# A nanobody against a Chloroflexota anti-sigma factor antagonist

The target, an anti-sigma factor antagonist from Chloroflexota (possibly one domain of it): MAAANIVVNVRQISTKVGIIDIQGEVSASAEKALMDAYAQIGIASTRVIILNFTQMGYMNSSGIGLLVTLLIRVNRQKQHLQAYGLSEHYQQIFKLTRLSDVIHLYATEQDALQVAHTL

The starting nanobody: QVQLVETGGGLVQPGGSLKLSCAASGSVSGMLVLGWYRQAPGKQRELVATMTSGGYIDSEDSVKGRFTISRDNAKNTVYLQMNSLKPEDTAVYYCNAILLIGRLTWYWGQGTQVTVSS

This is the structural model for those sequences.
């Protein structure tokens, strides 16, 4: 078994909104944990998936590839992908790479949830 | 700086097979995701299958078991093996590469026509 540098927790807030809590490293090794979490939360009624990066310590280009793959699946299911909790460093990376154009960033869980309830 | 060229399309009878190829040229460093999409007349372009640089494959349910994405790193080529073709598979098939070189960038090929008809 390869050691996973990520811990993922799924919280189903309502039938339409779910949160994936991410601790640790978002890299190639995170593939199974992230996709399994989406499978748990991505039920037919789910409209919004929120990524909580508050306890994420590290992300590399392979991890960005996984987020893009997740986004492609989310869009195919006509869902919305949001995020909160990124450090200033990663917020700048998302803006410079244009990831923030497709994964919408919020300051807090409360802010993300307020928007999610309108979708 | 990346060019994608699709080949292998054509006319085939229902139940037949085709193998599409997509040759990538130029700088392929920074590649995150490779994929195949298709667009039928009058419809929006839709995902068929993707593969990450680490080898994770995601396929649309309607093509699972019939279509297989693969790649040959030595040739910088990605493939789509299409078996048990149906008339509803008729579409222009596009190769796609998503790279991160400063910014997230989507590259597309010109497309190759696949027509499934008696």

The target site is mostly helical. Ile64, Val68 and Ile72 form a hydrophobic strip, flanked by Glu31, Met35 and Thr69 in one direction and by Thr97 and the loop residue Arg98 in another, with Arg73 and Arg76 at one end. The nanobody reaches it with all three CDR loops and some framework.

Every structure and binding effect described here is calculated, not measured. Numbering is sequential along each chain, with no antibody scheme. Each variant is built on and compared with the template, the best design so far. Replacements are always in the binder.

## Phenylalanine in place of Leu100

Versus the template, phenylalanine at 100 is predicted to bind far worse. In CDR3, Leu100 rests against the target's Ile64 and Thr97. The variant yields no reliable docked structure, so we can only infer that a rigid ring is too bulky here.

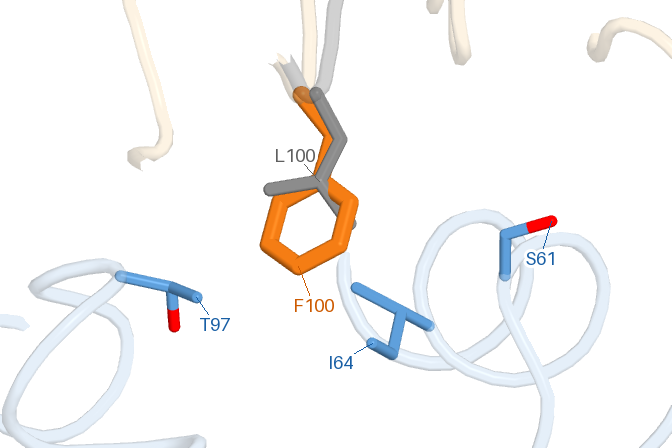
Phenylalanine (orange) in place of Leu100 (gray), with target Ser61, Ile64 and Thr97 in blue. Each close-up shows one of several predicted models, with close polar atoms joined by dashes; only those that persist from model to model count as bonds in the text.

## Serine in place of Tyr56

Serine at 56 likely makes the nanobody a much looser binder in the model. The CDR2 tyrosine lies across the target's Glu31, Met35 and Thr69. No trustworthy complex emerges with serine, which keeps a hydroxyl but presumably cannot cover that surface.

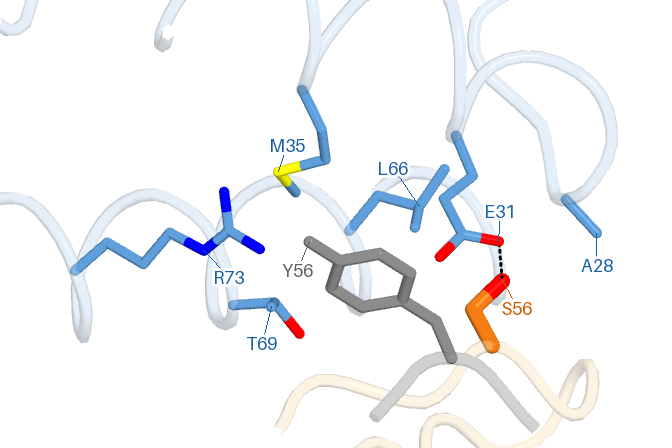
Serine in place of Tyr56, near target Glu31, Met35, Thr69 and Arg73.

## Glutamine in place of Leu32, threonine in place of Ser59

Together, these replacements seem highly unfavorable to predicted binding. In CDR1, Leu32 covers the target's Ser61 and Gly65, while Ser59 in CDR2 only grazes Arg76. The variant's placement is uncertain. Burying a polar amide may be costly, but either change could be responsible.

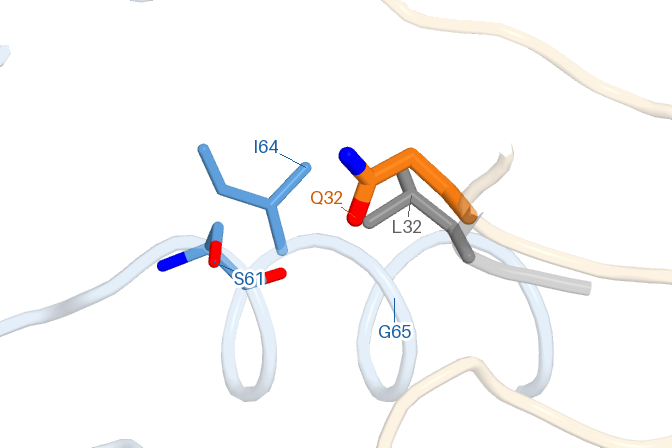
Glutamine in place of Leu32, near target Ser61, Ile64 and Gly65.

## Tyrosine in place of Asp58, arginine in place of Leu104

Under this pair, computed affinity drops sharply. Asp58 in CDR2 forms a salt bridge with the target's Arg73. Leu104 in CDR3 touches Val68 and hydrogen-bonds to Thr97, backbone to backbone. The variant, which does not dock convincingly, both removes a complementary charge and brings a charge to a greasy patch.

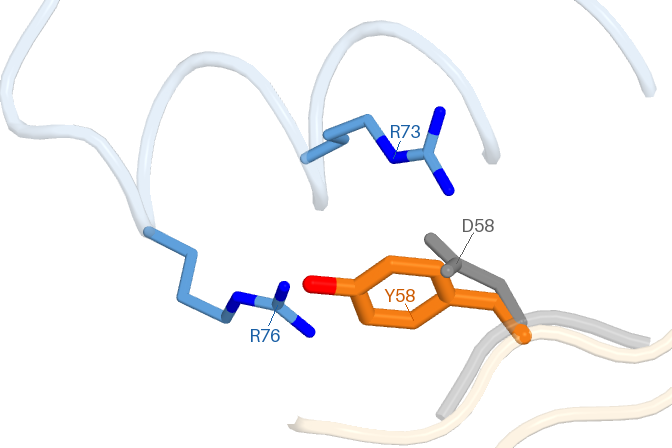
Tyrosine in place of Asp58, laid onto the template's pose, near target Arg73 and Arg76.

## Serine in place of Leu104

Following this replacement, the modelled complex is much less stable. No dependable binding geometry remains. Serine could in principle make the same backbone bond to the target's Thr97, so leucine's hydrophobic contact with Val68 is probably what is missed.

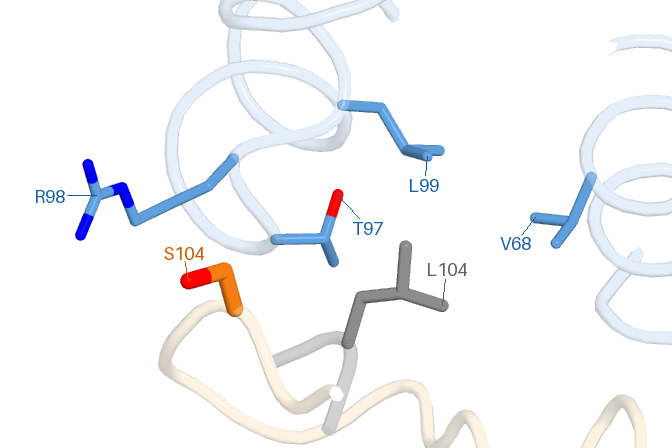
Serine in place of Leu104, near target Val68, Thr97, Arg98 and Leu99.

## Asparagine in place of Thr52

For the Asn52 variant, predicted binding improves. Threonine in CDR2 merely brushes the target's Thr69, whereas asparagine hydrogen-bonds to it, plausibly because the amide reaches farther. Binder Tyr56 also gains a hydrogen bond to Arg73. This variant becomes the template.

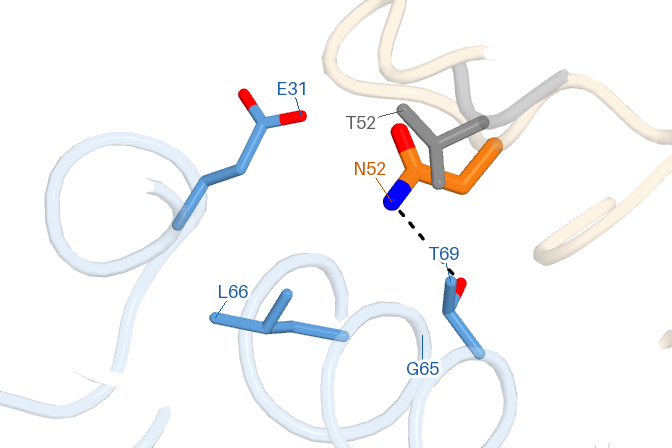
Asparagine in place of Thr52, near target Glu31, Gly65, Leu66 and Thr69.

## Lysine in place of Gly54

Against the template, lysine at 54 is expected to bind worse. Glycine in CDR2 hardly meets the target's Ala28, while lysine leans on it and hydrogen-bonds to its backbone. Binder Asn52 gains a bond to Glu31, and Ser59 a backbone bond to Arg76. These added contacts do not explain the loss, and the template stays.

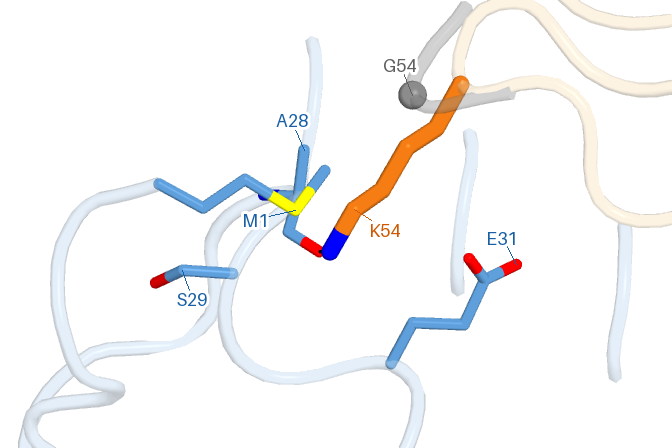
Lysine in place of Gly54, near target Met1, Ala28, Ser29 and Glu31.

## Methionine in place of Leu34, valine in place of Thr105

This pair likely gives a tighter binder, as computed. Neither position, in CDR1 and CDR3 respectively, holds a lasting target contact before or after, but binder Asn52 gains a hydrogen bond to the target's Glu31. The effect may be indirect, through loop shape, and cannot be assigned to either replacement. Both enter the template.

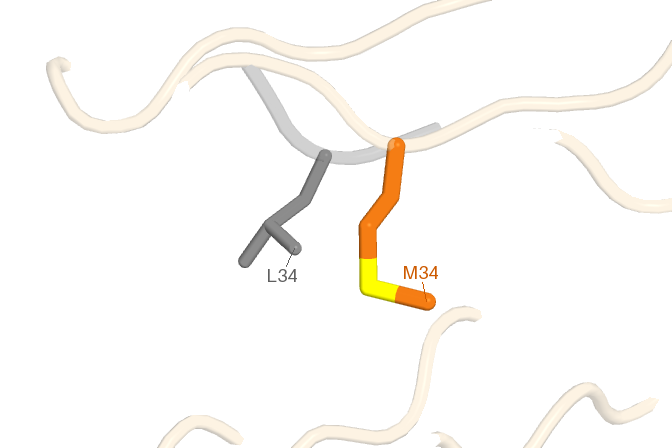
Methionine in place of Leu34, with no target residue close enough to draw.

## Aspartate in place of Tyr56, tyrosine in place of Leu104

These replacements appear strongly unfavorable to modelled binding. Tyr56 has its ring contacts and its bond to the target's Arg73, and Leu104 now touches Leu99 as well as Val68. No credible arrangement is found for the variant. Aspartate might repel Glu31, and tyrosine might crowd the hydrophobic patch.

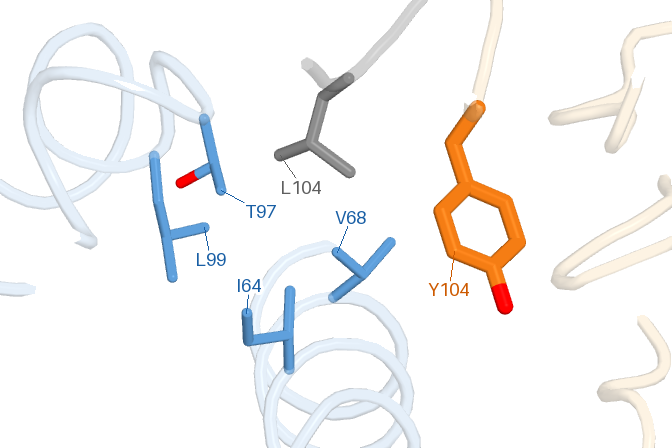
Tyrosine in place of Leu104, laid onto the template's pose, near target Ile64, Val68, Thr97 and Leu99.

## Valine in place of Trp106

With valine at 106, predicted affinity falls steeply. This CDR3 tryptophan, initially against the target's Ile72, only skims target Val102 in the template, and valine makes no persistent contact. So small a difference hardly explains the result; the ring may support CDR3 itself.

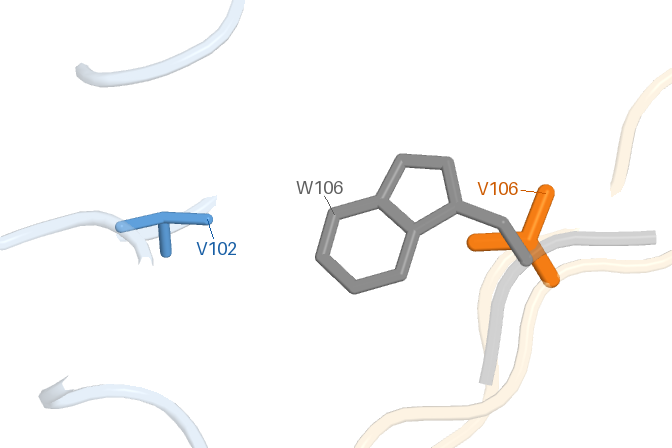
Valine in place of Trp106, near target Val102.

## Arginine in place of Gly102

After this replacement, the complex is computed to be far less stable. Both residues make only glancing contact with the target's Leu96 and Thr97, which leaves the loss unexplained. Glycine allows backbone angles that other residues resist, and this CDR3 turn may need them.

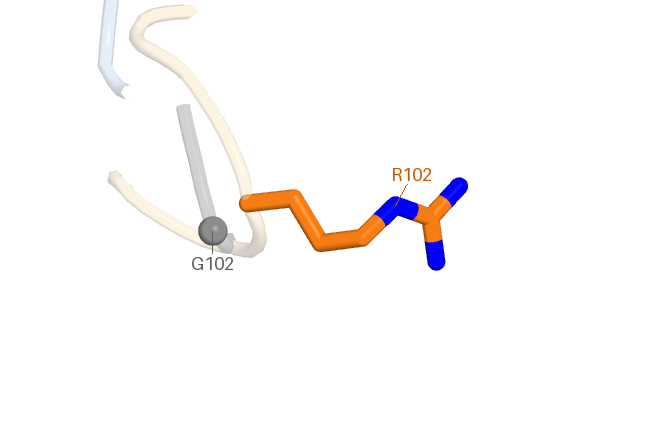
Arginine in place of Gly102, with no target residue close enough to draw.

## Phenylalanine in place of Tyr56, threonine in place of Ser59

For this variant, expected binding deteriorates greatly. Phenylalanine still covers the target's Glu31, Met35 and Thr69 but has no hydroxyl to bond with Arg73. Threonine, like serine, just grazes Arg76. The lost bond is the visible suspect, though threonine may contribute.

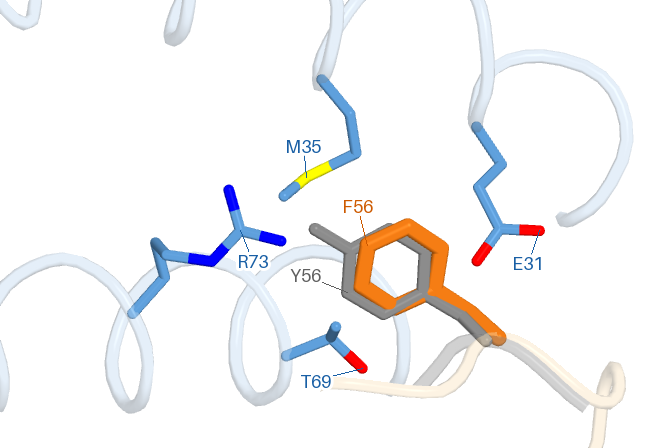
Phenylalanine in place of Tyr56, near target Glu31, Met35, Thr69 and Arg73.

## Serine in place of Gly54

Compared with the template, serine at 54 is predicted to bind better. Glycine has no stable contact here, whereas serine hydrogen-bonds to the target's Glu31. A short donor seems to fit where the long lysine does not.

The charged contacts rearrange too. Binder Asp58 gives up its salt bridge with Arg73 and settles against Arg76, and framework Asp61 takes over from Glu60 in pairing with Arg76. Ser54 is carried forward.

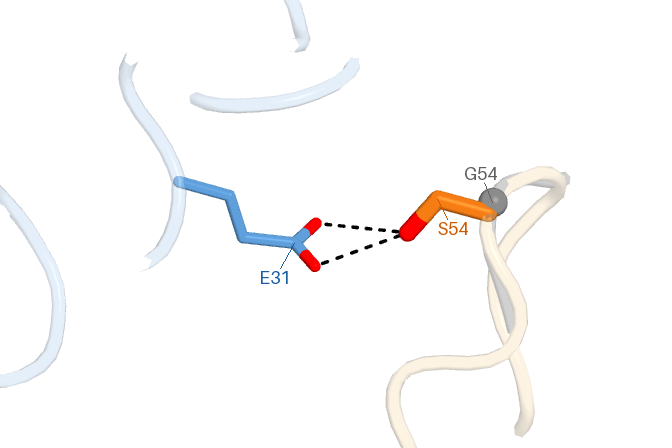
Serine in place of Gly54, near target Glu31.

## Leucine in place of Ser54, tryptophan in place of Tyr56

The model suggests that this pair makes a much looser binder. Leucine trades the bond to the target's Glu31 for contact with Ala28. Tryptophan covers the same residues as tyrosine but loses the bond to Arg73, and binder Asp58 swings from Arg76 back to Arg73. Extra bulk apparently cannot make up for the polar bonds.

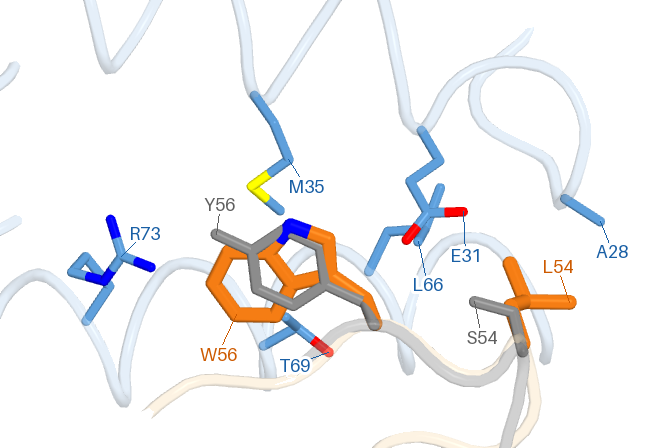
Tryptophan in place of Tyr56 and leucine in place of Ser54, near target Ala28, Glu31, Met35, Thr69 and Arg73.

## Glutamate in place of Gly102, isoleucine in place of Leu104

In the template, these replacements look very unfavorable to computed binding. Glutamate stays as peripheral as glycine. Isoleucine keeps the backbone bond to the target's Thr97 and contact with Leu99 but misses Val68. Binder Asp58 and Asp61 also lose contacts with Arg76. Either the altered turn or isoleucine's branching could be the cause.

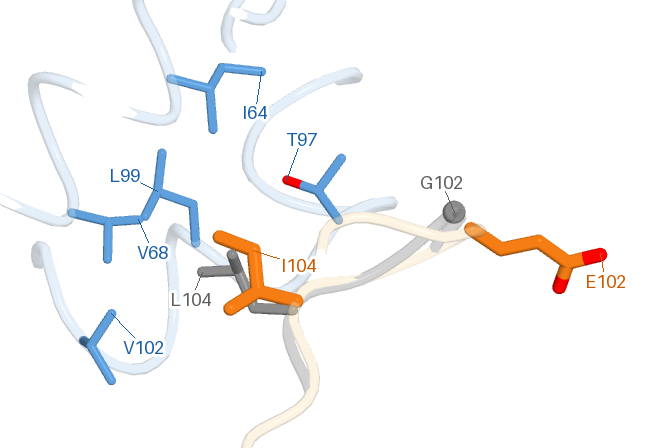
Isoleucine in place of Leu104 and glutamate in place of Gly102, near target Ile64, Val68, Thr97, Leu99 and Val102.

## Threonine in place of Asn52, valine in place of Ile98

Under this pair, modelled affinity goes down markedly. Threonine loses asparagine's bonds to the target's Glu31 and Thr69. In CDR3, the shorter valine keeps Val68 but no longer reaches Ile72. Binder Val33 also slips off Ile72, and Tyr56 loses its Arg73 bond. The reversal at 52 fits the earlier comparison, while valine's share is unknown.

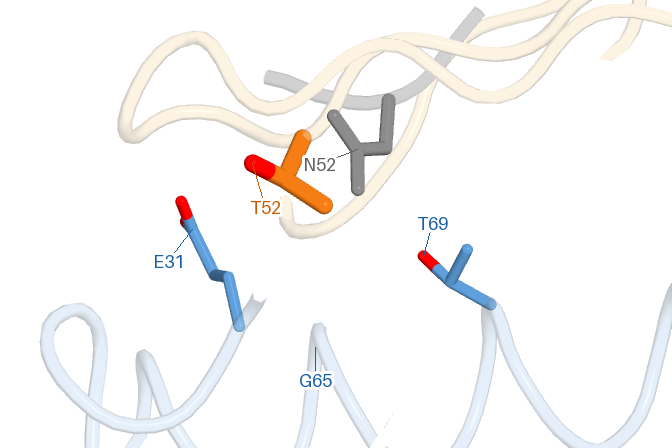
Threonine in place of Asn52, near target Glu31, Gly65 and Thr69.

## Leucine in place of Gly102, phenylalanine in place of Leu104

Following these replacements, the predicted complex is much less stable. Leucine at 102 still scarcely meets the target. Phenylalanine retains Leu104's contacts and adds target Val102, yet binder Asp58, Ser59 and Asp61 lose contacts with Arg76. Since arginine at 102 is damaging alone, losing glycine may suffice.

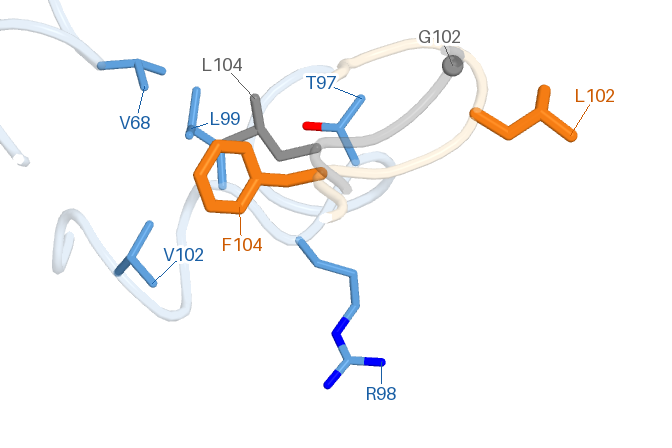
Phenylalanine in place of Leu104 and leucine in place of Gly102, near target Val68, Thr97, Arg98, Leu99 and Val102.

## Glycine in place of Tyr56

For the Gly56 variant, computed binding deteriorates severely. Of tyrosine's contacts, only a faint touch on the target's Glu31 survives. Binder Asn52 loses its bond to Thr69 and Ser54 its bond to Glu31, despite salt bridges returning elsewhere. The ring therefore seems to position its CDR2 neighbors too.

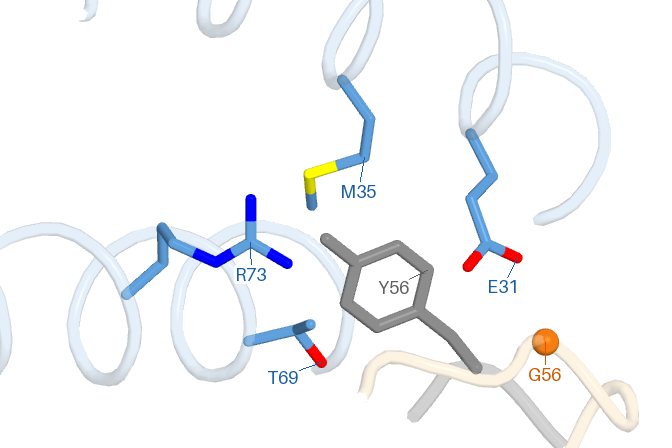
Glycine in place of Tyr56, near target Glu31, Met35, Thr69 and Arg73.

## Glutamine in place of Asp58, aspartate in place of Leu104

Versus the template, this variant is expected to bind far worse. Asp58 lies against the target's Arg73 and forms a salt bridge with Arg76, which neutral glutamine cannot do. Aspartate at 104 would bring charge to Val68 and Leu99. The variant's docking is too uncertain to show either effect.

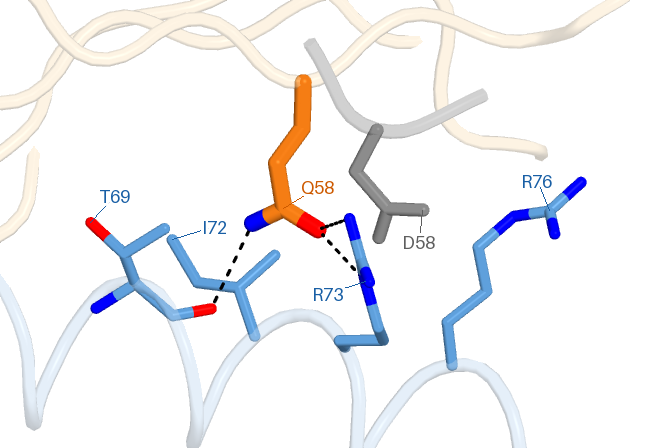
Glutamine in place of Asp58, near target Thr69, Ile72, Arg73 and Arg76.

## The resulting design

The best design overall carries Met34, Asn52, Ser54 and Val105. It is predicted to bind far better than the starting nanobody, with a confidently modelled interface.

Its sequence: QVQLVETGGGLVQPGGSLKLSCAASGSVSGMLVMGWYRQAPGKQRELVATMNSSGYIDSEDSVKGRFTISRDNAKNTVYLQMNSLKPEDTAVYYCNAILLIGRLVWYWGQGTQVTVSS

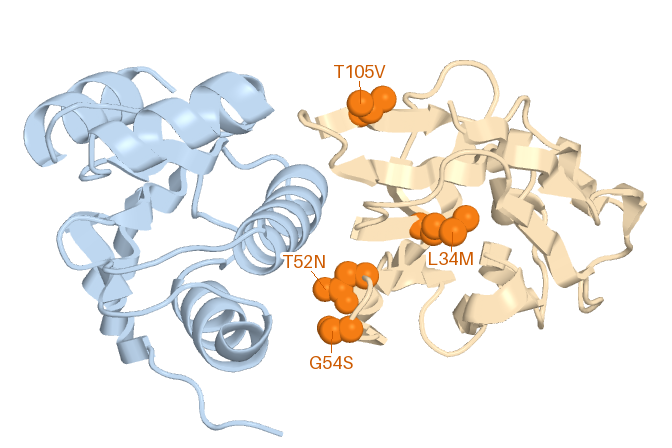
The final complex, with the target pale blue, the binder pale orange and side chains that differ from the start as orange spheres.

## What this target wants from a binder

The predictions favor aliphatic side chains over the target's hydrophobic strip and nearby Thr97 and Leu99, supplied by binder Leu32, Val33, Ile98, Leu100 and Leu104. Leu104 adds a backbone bond to Thr97. Phenylalanine at 100 and serine at 104 are each strongly disfavored.

Around the target's Glu31 and Thr69, they favor compact hydrogen-bond donors, asparagine at 52 and serine at 54, over a long side chain at 54. Position 56 does best with tyrosine, whose ring covers Met35 while its hydroxyl reaches Arg73. Acidic residues at 58 and 61 complement Arg76, although Asp58 is only ever replaced alongside another change.

Finally, the predictions favor keeping Gly102 and Trp106, along with the Met34 and Val105 pair, despite their having little or no target contact. Avoid shrinking Tyr56, making the hydrophobic contacts polar, or assuming that an added contact means tighter predicted binding.